# Reading an antibody interface on UPF0122 protein GX864_03605

The starting design is an antibody Fv whose loops surround the N-terminal helix of UPF0122 protein GX864_03605, from the Terrabacteria group. All structures and binding outcomes here are computed, and none has been measured.

Target: MEEIILLNELYDYYGELLTEKQRFYFEKYYFENLTMQEIAEIESVSKNAVSKQLDTIVKKLKDYEDKLKLKNKKENIRKIINKLDQEVQEEIEKHL

Starting design: VH: EVQLLESGGGLVQPGGSLRLSCAASGFIFDDYTMSWVRQAPGKGLEWVSTIYKKKKYTYDAESVKGRFTISRDNSKNTLYLQMNSLRAEDTAVYYCAKIDFTSTEDSYTTSLDPWGQGTLVTVSS VL: QSALTQPRSVSGSPGQSVTISCTGTRSDIGDHNSVSWYQQHPGKAPKVIIYDDSKRPSGVPDRFSGSKSGNTASLTISGLQAEDEADYYCSANLEREILFGGGTKVTVL

Co-folded model of the target and the binder:
């Protein structure tokens, strides 16, 4: 559960940086819950080719976060502003 | 204060349908992954279904897959469980729970915190 | 059915320590799946008392401790008190599901 929640969050930040084909593989496997074999059949490729493509995509998403840290920065900002007046907190949240 | 309040439970015949609701307050609802967990009378906890915060993606227990549908309306701060083709073994208290997820520098943790007080679903002839 | 094995019950006298085991397969618990523990008093909703194998949420007494070794997680309640009489559930966070243990009733003698 933890890994898939993380990957969903990273995809929200960085999914648009992936190619259309990479988004297709990620969404079929992680969002639509297709097996690697089912994806392989749709794409007319081997199961191993699907597995390698998914591994590459996950590494790309994690590398984007390692370099850009958009998720980490947003989470840290939210911790700091949690103690502010509700009106100020809501105004800042609009820009996150 | 974070609050989760389930409703919509009741008595239903086998093969029937029910829709559960969970009203959420005290947190930014659309930032959190949400789950349903059930407990049959006198029995243990069983995970039912989880929905990601953007309502794009759901994960269901094998025992309910194809019969139950988790959904959410982030504009109403409400989580739903549509239960179809109900069976006697679906009789349980159904809890709404928030996934508390923390991620820092390749470290991340989850727990179900908090839980609602539950709503009873009884499936009986 | 639960995929994680817990004893049905444990008991102790006030001030003693009790330990609850939670055993799964390597793929259920192992080094990669975090374990949480939930306390449930009769007629109440569960409450998290341990997460990430050994961490305590704010407000949980330090007499509750969690550990994990191999395929087994453990919850220890030291200095047992009457209010600790409850059911206790372990959970493992798998990739696409959450597994619960069958639950353990703690009785304070």
């Amino acid at each position: 559960m933890e890994e898939i929640i993380l990957l969903n969050e990273l995809y929200d930040y960085y999914g648009e940086l992936l190619t259309e084909k990479q988004r297709f593989y990620f969404e079929k496997y992680y969002f639509e819950n297709l097996t690697m074999q089912e994806i392989a059949e749709i794409e007319s490729v081997s199961k191993n080719a699907v597995s390698k493509q998914l591994d590459t995509i996950v590494k790309k998403l994690k590398d984007y976060e390692d370099k850009l840290k958009l998720k980490n920065k947003k989470e840290n900002i939210r911790k700091i502003i949690n103690k502010l007046d509700q009106e100020v907190q809501e105004e800042i949240e609009k820009h996150l | 204060e974070v609050q989760l309040l389930e409703s919509g439970g009741g008595l239903v015949q086998p093969g029937g349908s029910l829709r559960l609701s969970c009203a959420a307050s005290g947190f930014i609802f659309d930032d959190y992954t949400m789950s349903w967990v059930r407990q049959a009378p006198g029995k243990g906890l069983e995970w039912v279904s989880t929905i990601y915060k953007k309502k794009k993606y759901t994960y269901d227990a094998e025992s309910v897959k194809g019969r139950f549908t988790i959904s959410r309306d982030n504009s109403k701060n409400t989580l739903y469980l549509q239960m179809n083709s109900l069976r006697a073994e679906d009789t349980a208290v159904y809890y709404c729970a928030k996934i508390d997820f923390t991620s820092t520098e390749d470290s991340y943790t989850t727990s179900l915190d908090p839980w609602g007080q539950g709503t009873l679903v009884t499936v009986s002839s | 059915q639960s995929a994680l094995t817990q004893p049905r019950s444990v008991s102790g006298s006030p001030g003693q320590s009790v330990t609850i085991s939670c055993t799964g397969t390597r793929s259920d618990i192992g080094d990669h799946n975090s374990v949480s523990w939930y306390q449930q008093h009769p007629g109440k909703a569960p409450k998290v008392i341990i997460y990430d194998d050994s961490k305590r949420p704010s407000g949980v007494p330090d007499r509750f401790s969690g550990s994990k070794s191999g395929n087994t997680a453990s919850l220890t309640i030291s200095g047992l008190q009457a209010e600790d009489e409850a059911d206790y559930y372990c959970s493992a966070n798998l990739e696409r599901e959450i597994l619960f243990g069958g639950g353990t009733k703690v009785t304070v003698l």

Numbering runs sequentially along each chain, without an antibody numbering scheme. Light CDR-L3 meets target M1 and I4, heavy CDR-H3 lies along target E2, I5 and L6, and heavy CDR-H2 faces target N8, E9 and D12. This design is the first running best.

## Light L94->I / R96->K

Problem: In CDR-L3, light L94 bonds backbone to backbone with target M1, while light R96 touches target I4 and hydrogen-bonds to Y29 and N33. What do close chemical relatives do?

Solution: Predicted binding is essentially unchanged, and the running best stays. Both replacements keep these contacts, probably because one uses only its backbone and the other remains a long, positive donor.

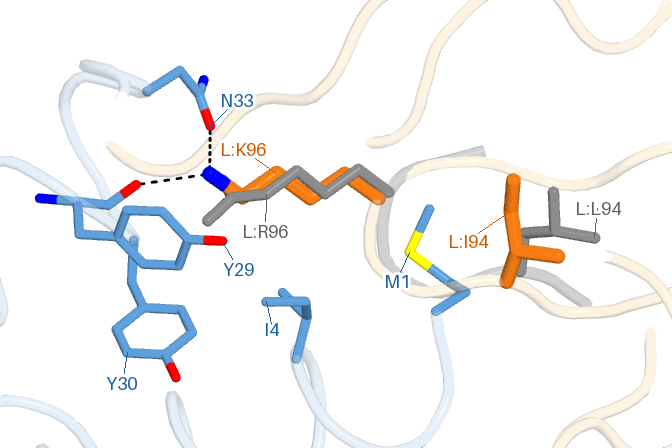
Light L94->I / R96->K beside target M1, I4, Y29 and N33, with old side chains gray, new ones orange and target residues blue. In every panel, a dashed line is a polar contact in that particular model; the discussion ignores those that don't recur across predictions.

## Heavy K55->R / F101->L

Problem: Heavy K55 in CDR-H2 has no lasting target contact, and heavy F101 in CDR-H3 covers target E2, I5, L6 and E9. How do arginine and leucine compare?

Solution: Predicted binding is stronger, and both substitutions carry forward. Heavy R55 forms a salt bridge with target D12, while heavy L101 rests against target E2. The new charge pair plausibly helps, though its effect is not isolated.

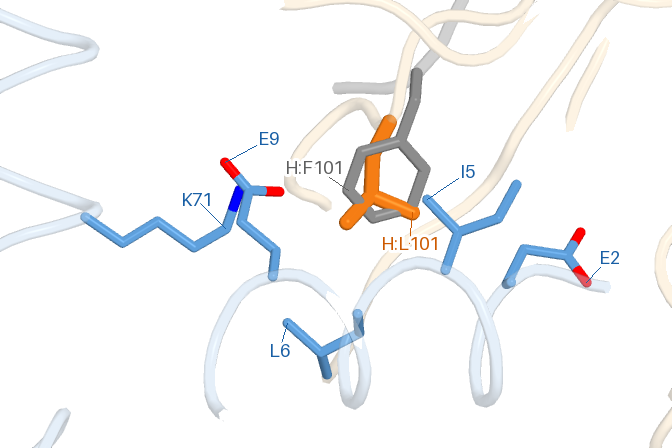
Heavy F101->L near target E2, I5, L6 and E9.

## Heavy T50->Q / Y108->W

Problem: Heavy T50 in CDR-H2 grazes target M1, and heavy Y108 in CDR-H3 lies against target L6 and K71. What happens when both grow?

Solution: The design is less likely to bind, by the model. Heavy Q50 meets target M1 and heavy W108 adds target E75, but heavy Y52 loses its bonds to the target backbone. The bulk may shift neighboring loops.

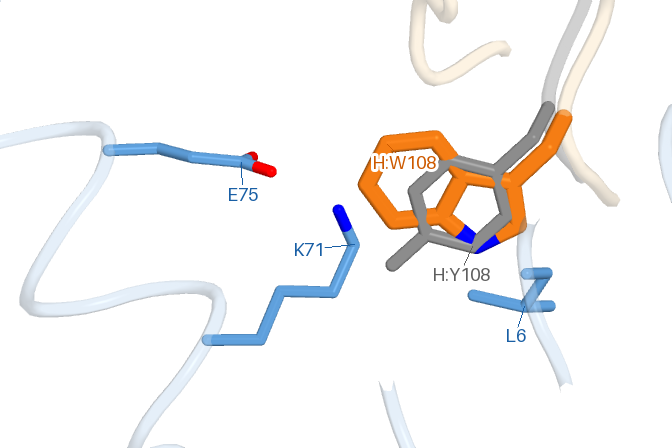
Heavy Y108->W with target L6, K71 and E75.

## Heavy Y108->F and light L94->I

Problem: Heavy Y108, against target L6 and K71, loses its hydroxyl, while light L94, bonded to target M1, changes shape. Does either detail matter?

Solution: Predicted binding weakens. Heavy F108 adds target E2 and I5, and light I94 keeps the backbone bond. Since light I94 appeared earlier in a neutral pair, the missing hydroxyl is the likelier cause.

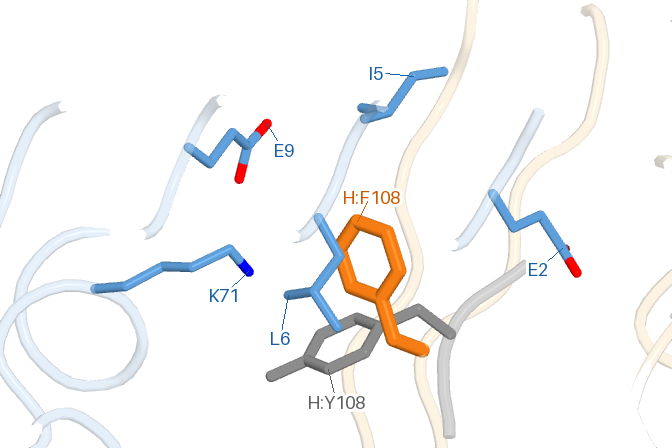
Heavy Y108->F among target E2, I5, L6 and K71.

## Heavy T110->D and light L94->S / R96->F

Problem: Heavy T110 in CDR-H3 bonds to target E2, light L94 to target M1, and light R96 to target Y29 and N33. How does this mix of replacements fare?

Solution: The model makes binding less likely. Light S94 keeps its bond, but heavy D110 puts negative charge beside target E2, and light F96 trades hydrogen bonds for packing. Repulsion and lost bonds could both contribute.

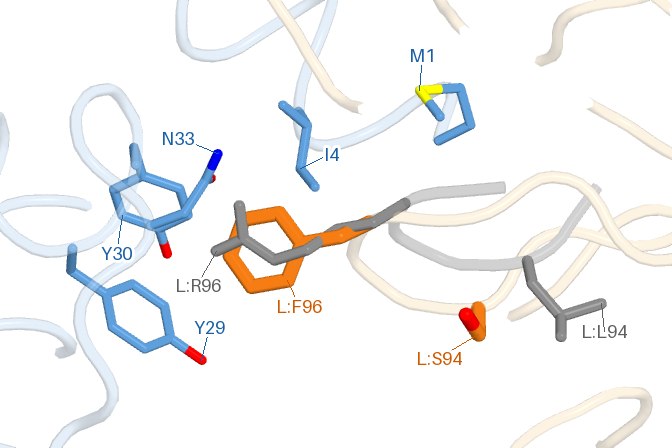
Light L94->S / R96->F near target M1, I4, Y29 and N33.

## Heavy Y52->D and light R96->L

Problem: Heavy Y52 in CDR-H2 hydrogen-bonds to target N8, E9 and D12, and light R96 to target Y29 and N33. What follows from aspartate and leucine here?

Solution: Predicted binding is far weaker, and the model cannot place the binder reliably. Chemistry offers a guess: aspartate would face an acidic patch, and leucine's side chain cannot donate hydrogen bonds.

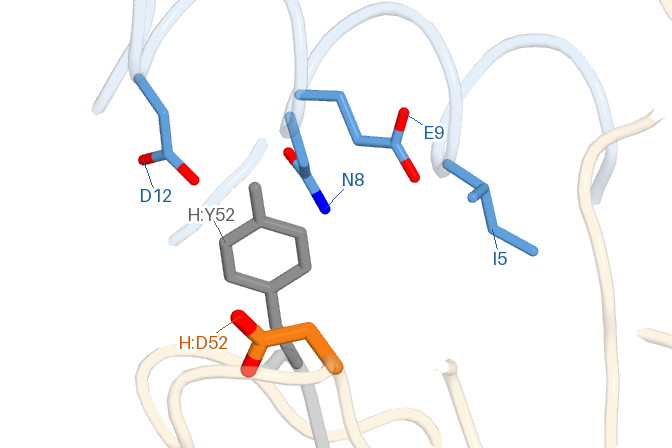
Heavy Y52->D with target N8, E9 and D12.

## Heavy Y52->L / K53->A and light E97->T

Problem: Heavy Y52 bonds along target N8, E9 and D12, heavy K53 pairs with target E9, and light E97 brushes target M1. What do smaller side chains bring?

Solution: This design is more likely to bind, by the model, and becomes the running best. Heavy L52 nestles against target I4, N8 and F31, while the heavy A53 backbone and heavy R55 bond to target N8. Light T97 stays peripheral. A better CDR-H2 fit may outweigh the lost salt bridge.

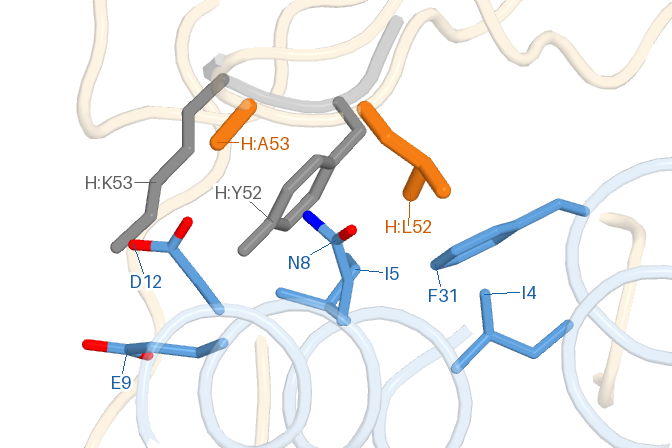
Heavy Y52->L / K53->A beside target I4, N8, E9 and F31.

## Heavy K54->E / T58->Q

Problem: In CDR-H2, heavy K54 pairs with target D12 but sits near positive target K74, and the heavy T58 backbone bonds to target N33. Which charge suits this spot?

Solution: Predicted binding is weaker. Heavy E54 faces a like charge in target D12, and heavy Q58 only skims target N33. Pairing with the acid seems to matter more than avoiding the lysine.

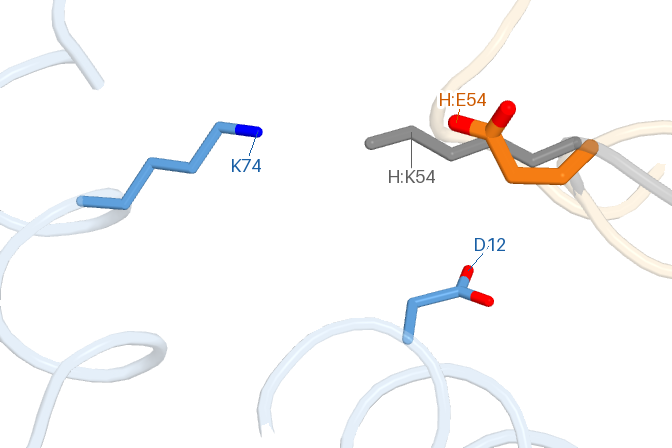
Heavy K54->E near target D12 and K74.

## Heavy Y32->L / K54->R and light E95->R

Problem: Heavy Y32 in CDR-H1 grazes target R78, heavy K54 pairs with target D12, and the light E95 backbone bonds to target M1. How do leucine and the arginines fit?

Solution: Binding becomes less likely, by the model. Light R95 adds target Y29, but heavy L32 loses touch and heavy R54 drops the salt bridge while remaining near target K74. Positive charge alone appears insufficient there.

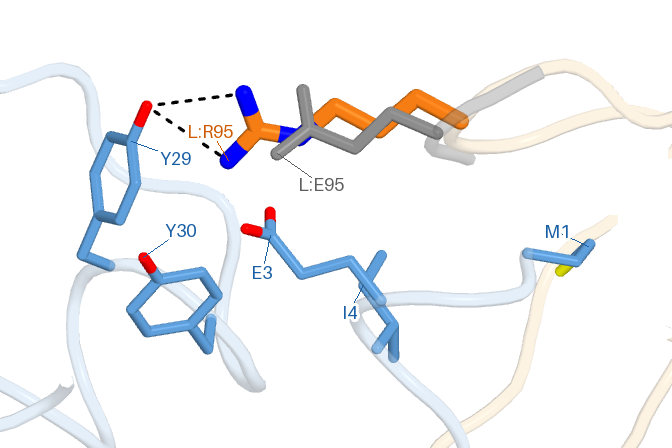
Light E95->R beside target M1, I4 and Y29.

## Heavy I99->F / S103->R / Y108->K

Problem: In CDR-H3, heavy I99 touches target I5, S103 brushes target E75, and Y108 covers target L6 and K71. What do a new ring and added charges do?

Solution: The predicted interaction weakens. Heavy F99 adds target M1, but heavy R103 finds no partner and heavy K108 merely grazes target E2. Uncovering hydrophobic target L6 is a plausible cost.

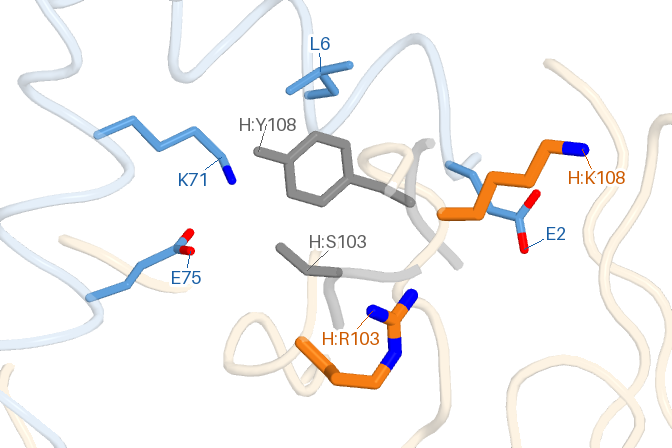
Heavy S103->R / Y108->K with target E2, L6, K71 and E75.

## Heavy L52->F / R55->K / L101->F

Problem: Heavy L52 touches target I4, N8 and F31, heavy R55 bonds to target N8 and D12, and heavy L101 meets target I5 and L6. How do phenylalanines and lysine compare?

Solution: Predicted binding is much weaker. Heavy F101 regains its original contacts, but heavy F52 shifts toward target M1 and I5, and heavy K55 keeps only the salt bridge of its polar contacts. Losing the grip on target N8 may explain the drop.

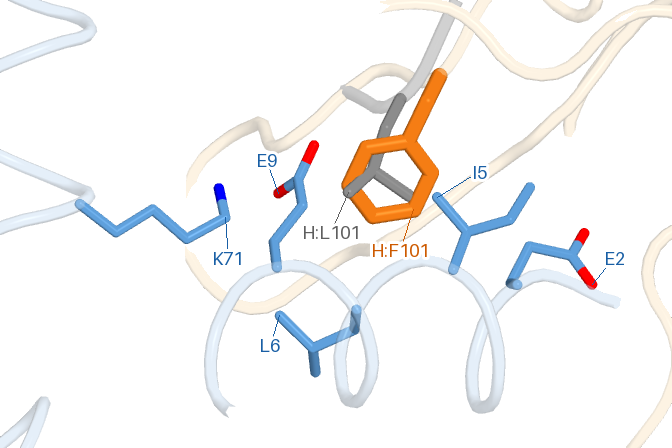
Heavy L101->F against target E2, I5, L6 and E9.

## Heavy Y32->W and light N93->Y / E95->M

Problem: Heavy Y32 skims target R78, light N93 touches target E2, and light E95 bonds to target M1. What comes of greasier side chains?

Solution: The design is far less likely to bind, by the model. Heavy W32 makes no lasting contact, light Y93 moves to target M1, and light M95 takes over target I4 from light R96. Target E2 loses partners, possibly because CDR-L3 is crowded.

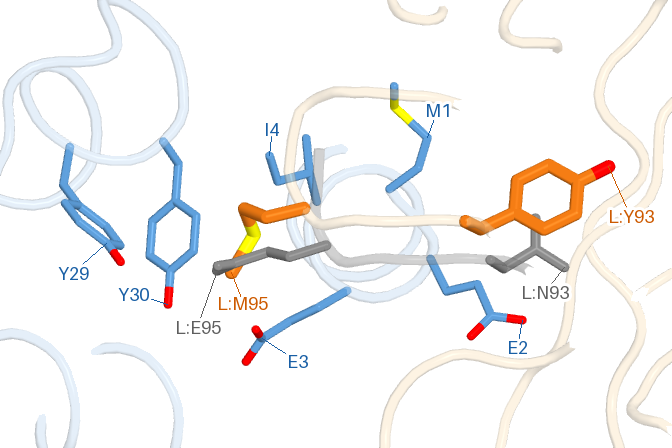
Light N93->Y / E95->M around target M1, E2 and I4.

## Heavy Y32->K / T33->N

Problem: In CDR-H1, heavy Y32 brushes target R78 and heavy T33 rests on target I5. How does a more polar pair behave?

Solution: Predicted binding falls sharply. Heavy K32 has no partner, heavy N33 hardly reaches target I5, and heavy D31 loses its salt bridges to target K74 and R78. A lysine near this basic patch may displace the loop.

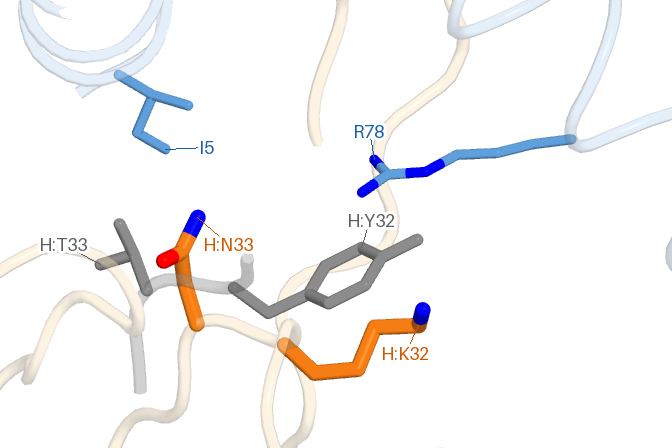
Heavy Y32->K / T33->N with target I5 and R78.

## Heavy Y32->F / Y57->N

Problem: Heavy Y32 lightly contacts target R78, and heavy Y57 in CDR-H2 leans on target F31. What happens when the tyrosines go?

Solution: Binding is predicted to be weaker. Heavy F32 loses contact, and although heavy N57 bonds to target N8 and Y30, heavy L52 leaves target I4 and F31. The new bonds may not repay that packing.

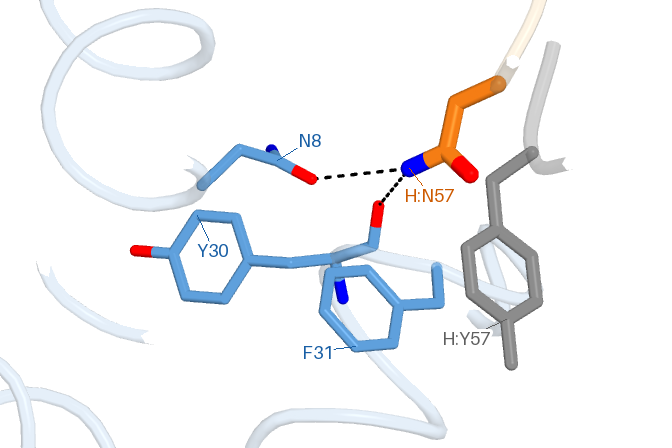
Heavy Y57->N near target N8, Y30 and F31.

## Heavy L101->W and light L94->G

Problem: Heavy L101 touches target I5 and L6, and the light L94 backbone bonds to target M1. What if one grows and the other loses its side chain?

Solution: Predicted binding strengthens, giving a new running best. Heavy W101 hydrogen-bonds to target E75, heavy S103 and T110 gain bonds to target K71 and E2, and light G94 keeps its bond. CDR-H3 seems better anchored, though glycine's flexibility may also contribute.

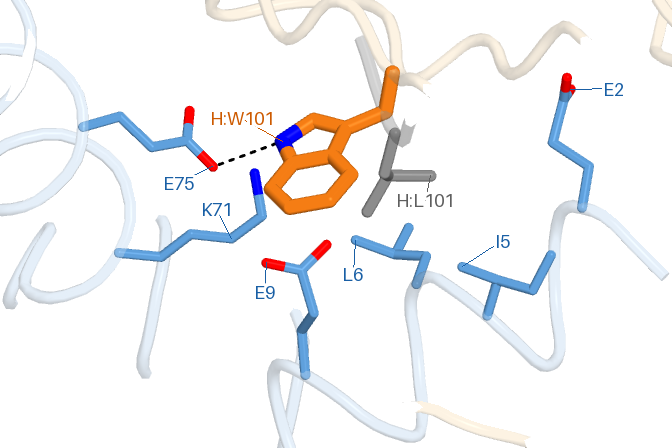
Heavy L101->W with target I5, L6, K71 and E75.

## Heavy T50->L and light E95->I

Problem: Heavy T50 touches target M1, and light E95 now bonds to both target M1 and Y29. How do hydrophobic replacements fare?

Solution: By the model, binding is less likely. Both keep contact with target M1, but light I95 cannot hydrogen-bond to target Y29, which may account for the decline.

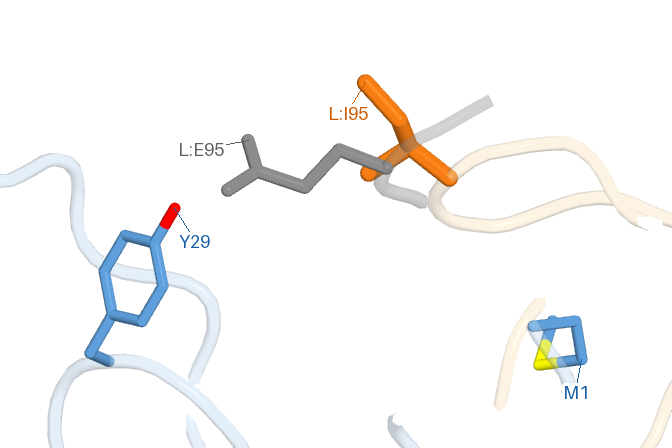
Light E95->I beside target M1 and Y29.

## Heavy Y57->W and light R96->N

Problem: Heavy Y57 lies against target F31, while light R96 touches target I4 and bonds to Y29, Y30 and N33. What do a larger ring and shorter donor offer?

Solution: Predicted binding is weaker. Heavy W57 adds target E32, but light N96 loses the hydrogen bonds, probably because it is too short.

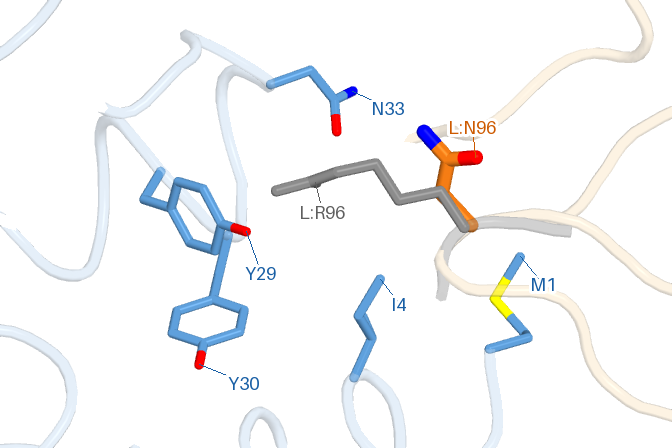
Light R96->N near target I4, Y29, Y30 and N33.

## Heavy S103->V / Y108->L / T110->V

Problem: These CDR-H3 residues hydrogen-bond to target K71, E9 and E2, respectively. What happens with nonpolar side chains?

Solution: The design is much less likely to bind, by the model. Heavy V103 touches target E75, heavy L108 keeps target I5 and L6, and heavy V110 retains its backbone bond. Their side-chain hydrogen bonds vanish, suggesting that the hydroxyls matter collectively.

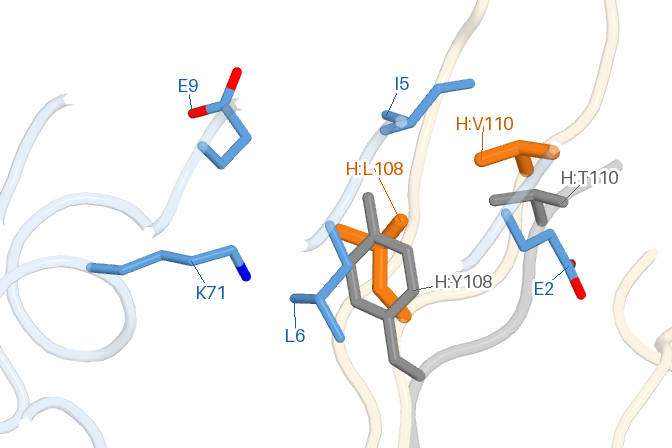
Heavy Y108->L / T110->V among target E2, I5, L6 and E9.

## The best design and what this target wants

The overall best carries heavy Y52->L / K53->A / K55->R / L101->W (originally F101) and light L94->G / E97->T. Its predicted binding is far stronger than the starting design's, with a confidently modelled interface.

Final design: VH: EVQLLESGGGLVQPGGSLRLSCAASGFIFDDYTMSWVRQAPGKGLEWVSTILAKRKYTYDAESVKGRFTISRDNSKNTLYLQMNSLRAEDTAVYYCAKIDWTSTEDSYTTSLDPWGQGTLVTVSS VL: QSALTQPRSVSGSPGQSVTISCTGTRSDIGDHNSVSWYQQHPGKAPKVIIYDDSKRPSGVPDRFSGSKSGNTASLTISGLQAEDEADYYCSANGERTILFGGGTKVTVL

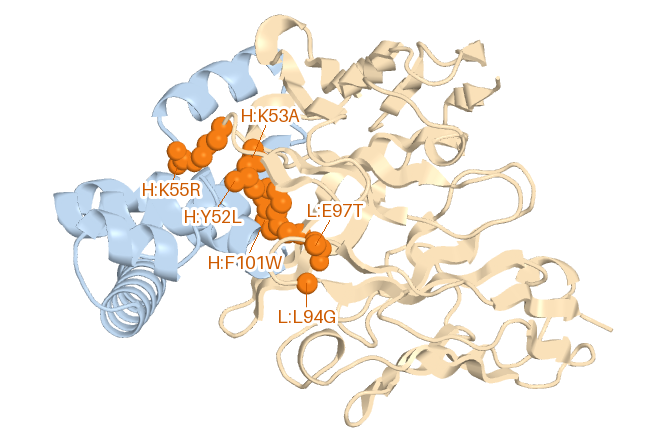
The final complex, with the target pale blue, the binder pale orange and side chains that differ from the start as orange spheres.

Substitutions came in groups, so individual roles remain inferences. In CDR-H2, the predictions favor leucine at heavy 52 against target I4 and F31, small alanine at heavy 53, and heavy K54 and R55 pairing with target D12. In CDR-H3, they favor heavy W101 bonding to target E75, with hydroxyls at heavy 103, 108 and 110 for target K71, E9 and E2.

Light 94 and 95 hold target M1 through their backbones, while light 96 is best served by a long, positive donor reaching target Y29 and N33. The predictions also favor keeping heavy Y32 and T33 beside the salt bridge from heavy D31 to target R78.

They disfavor acids facing target E2 or D12, bulkier residues at heavy 50, and trading established hydrogen bonds for hydrophobic contact in CDR-H3 or CDR-L3.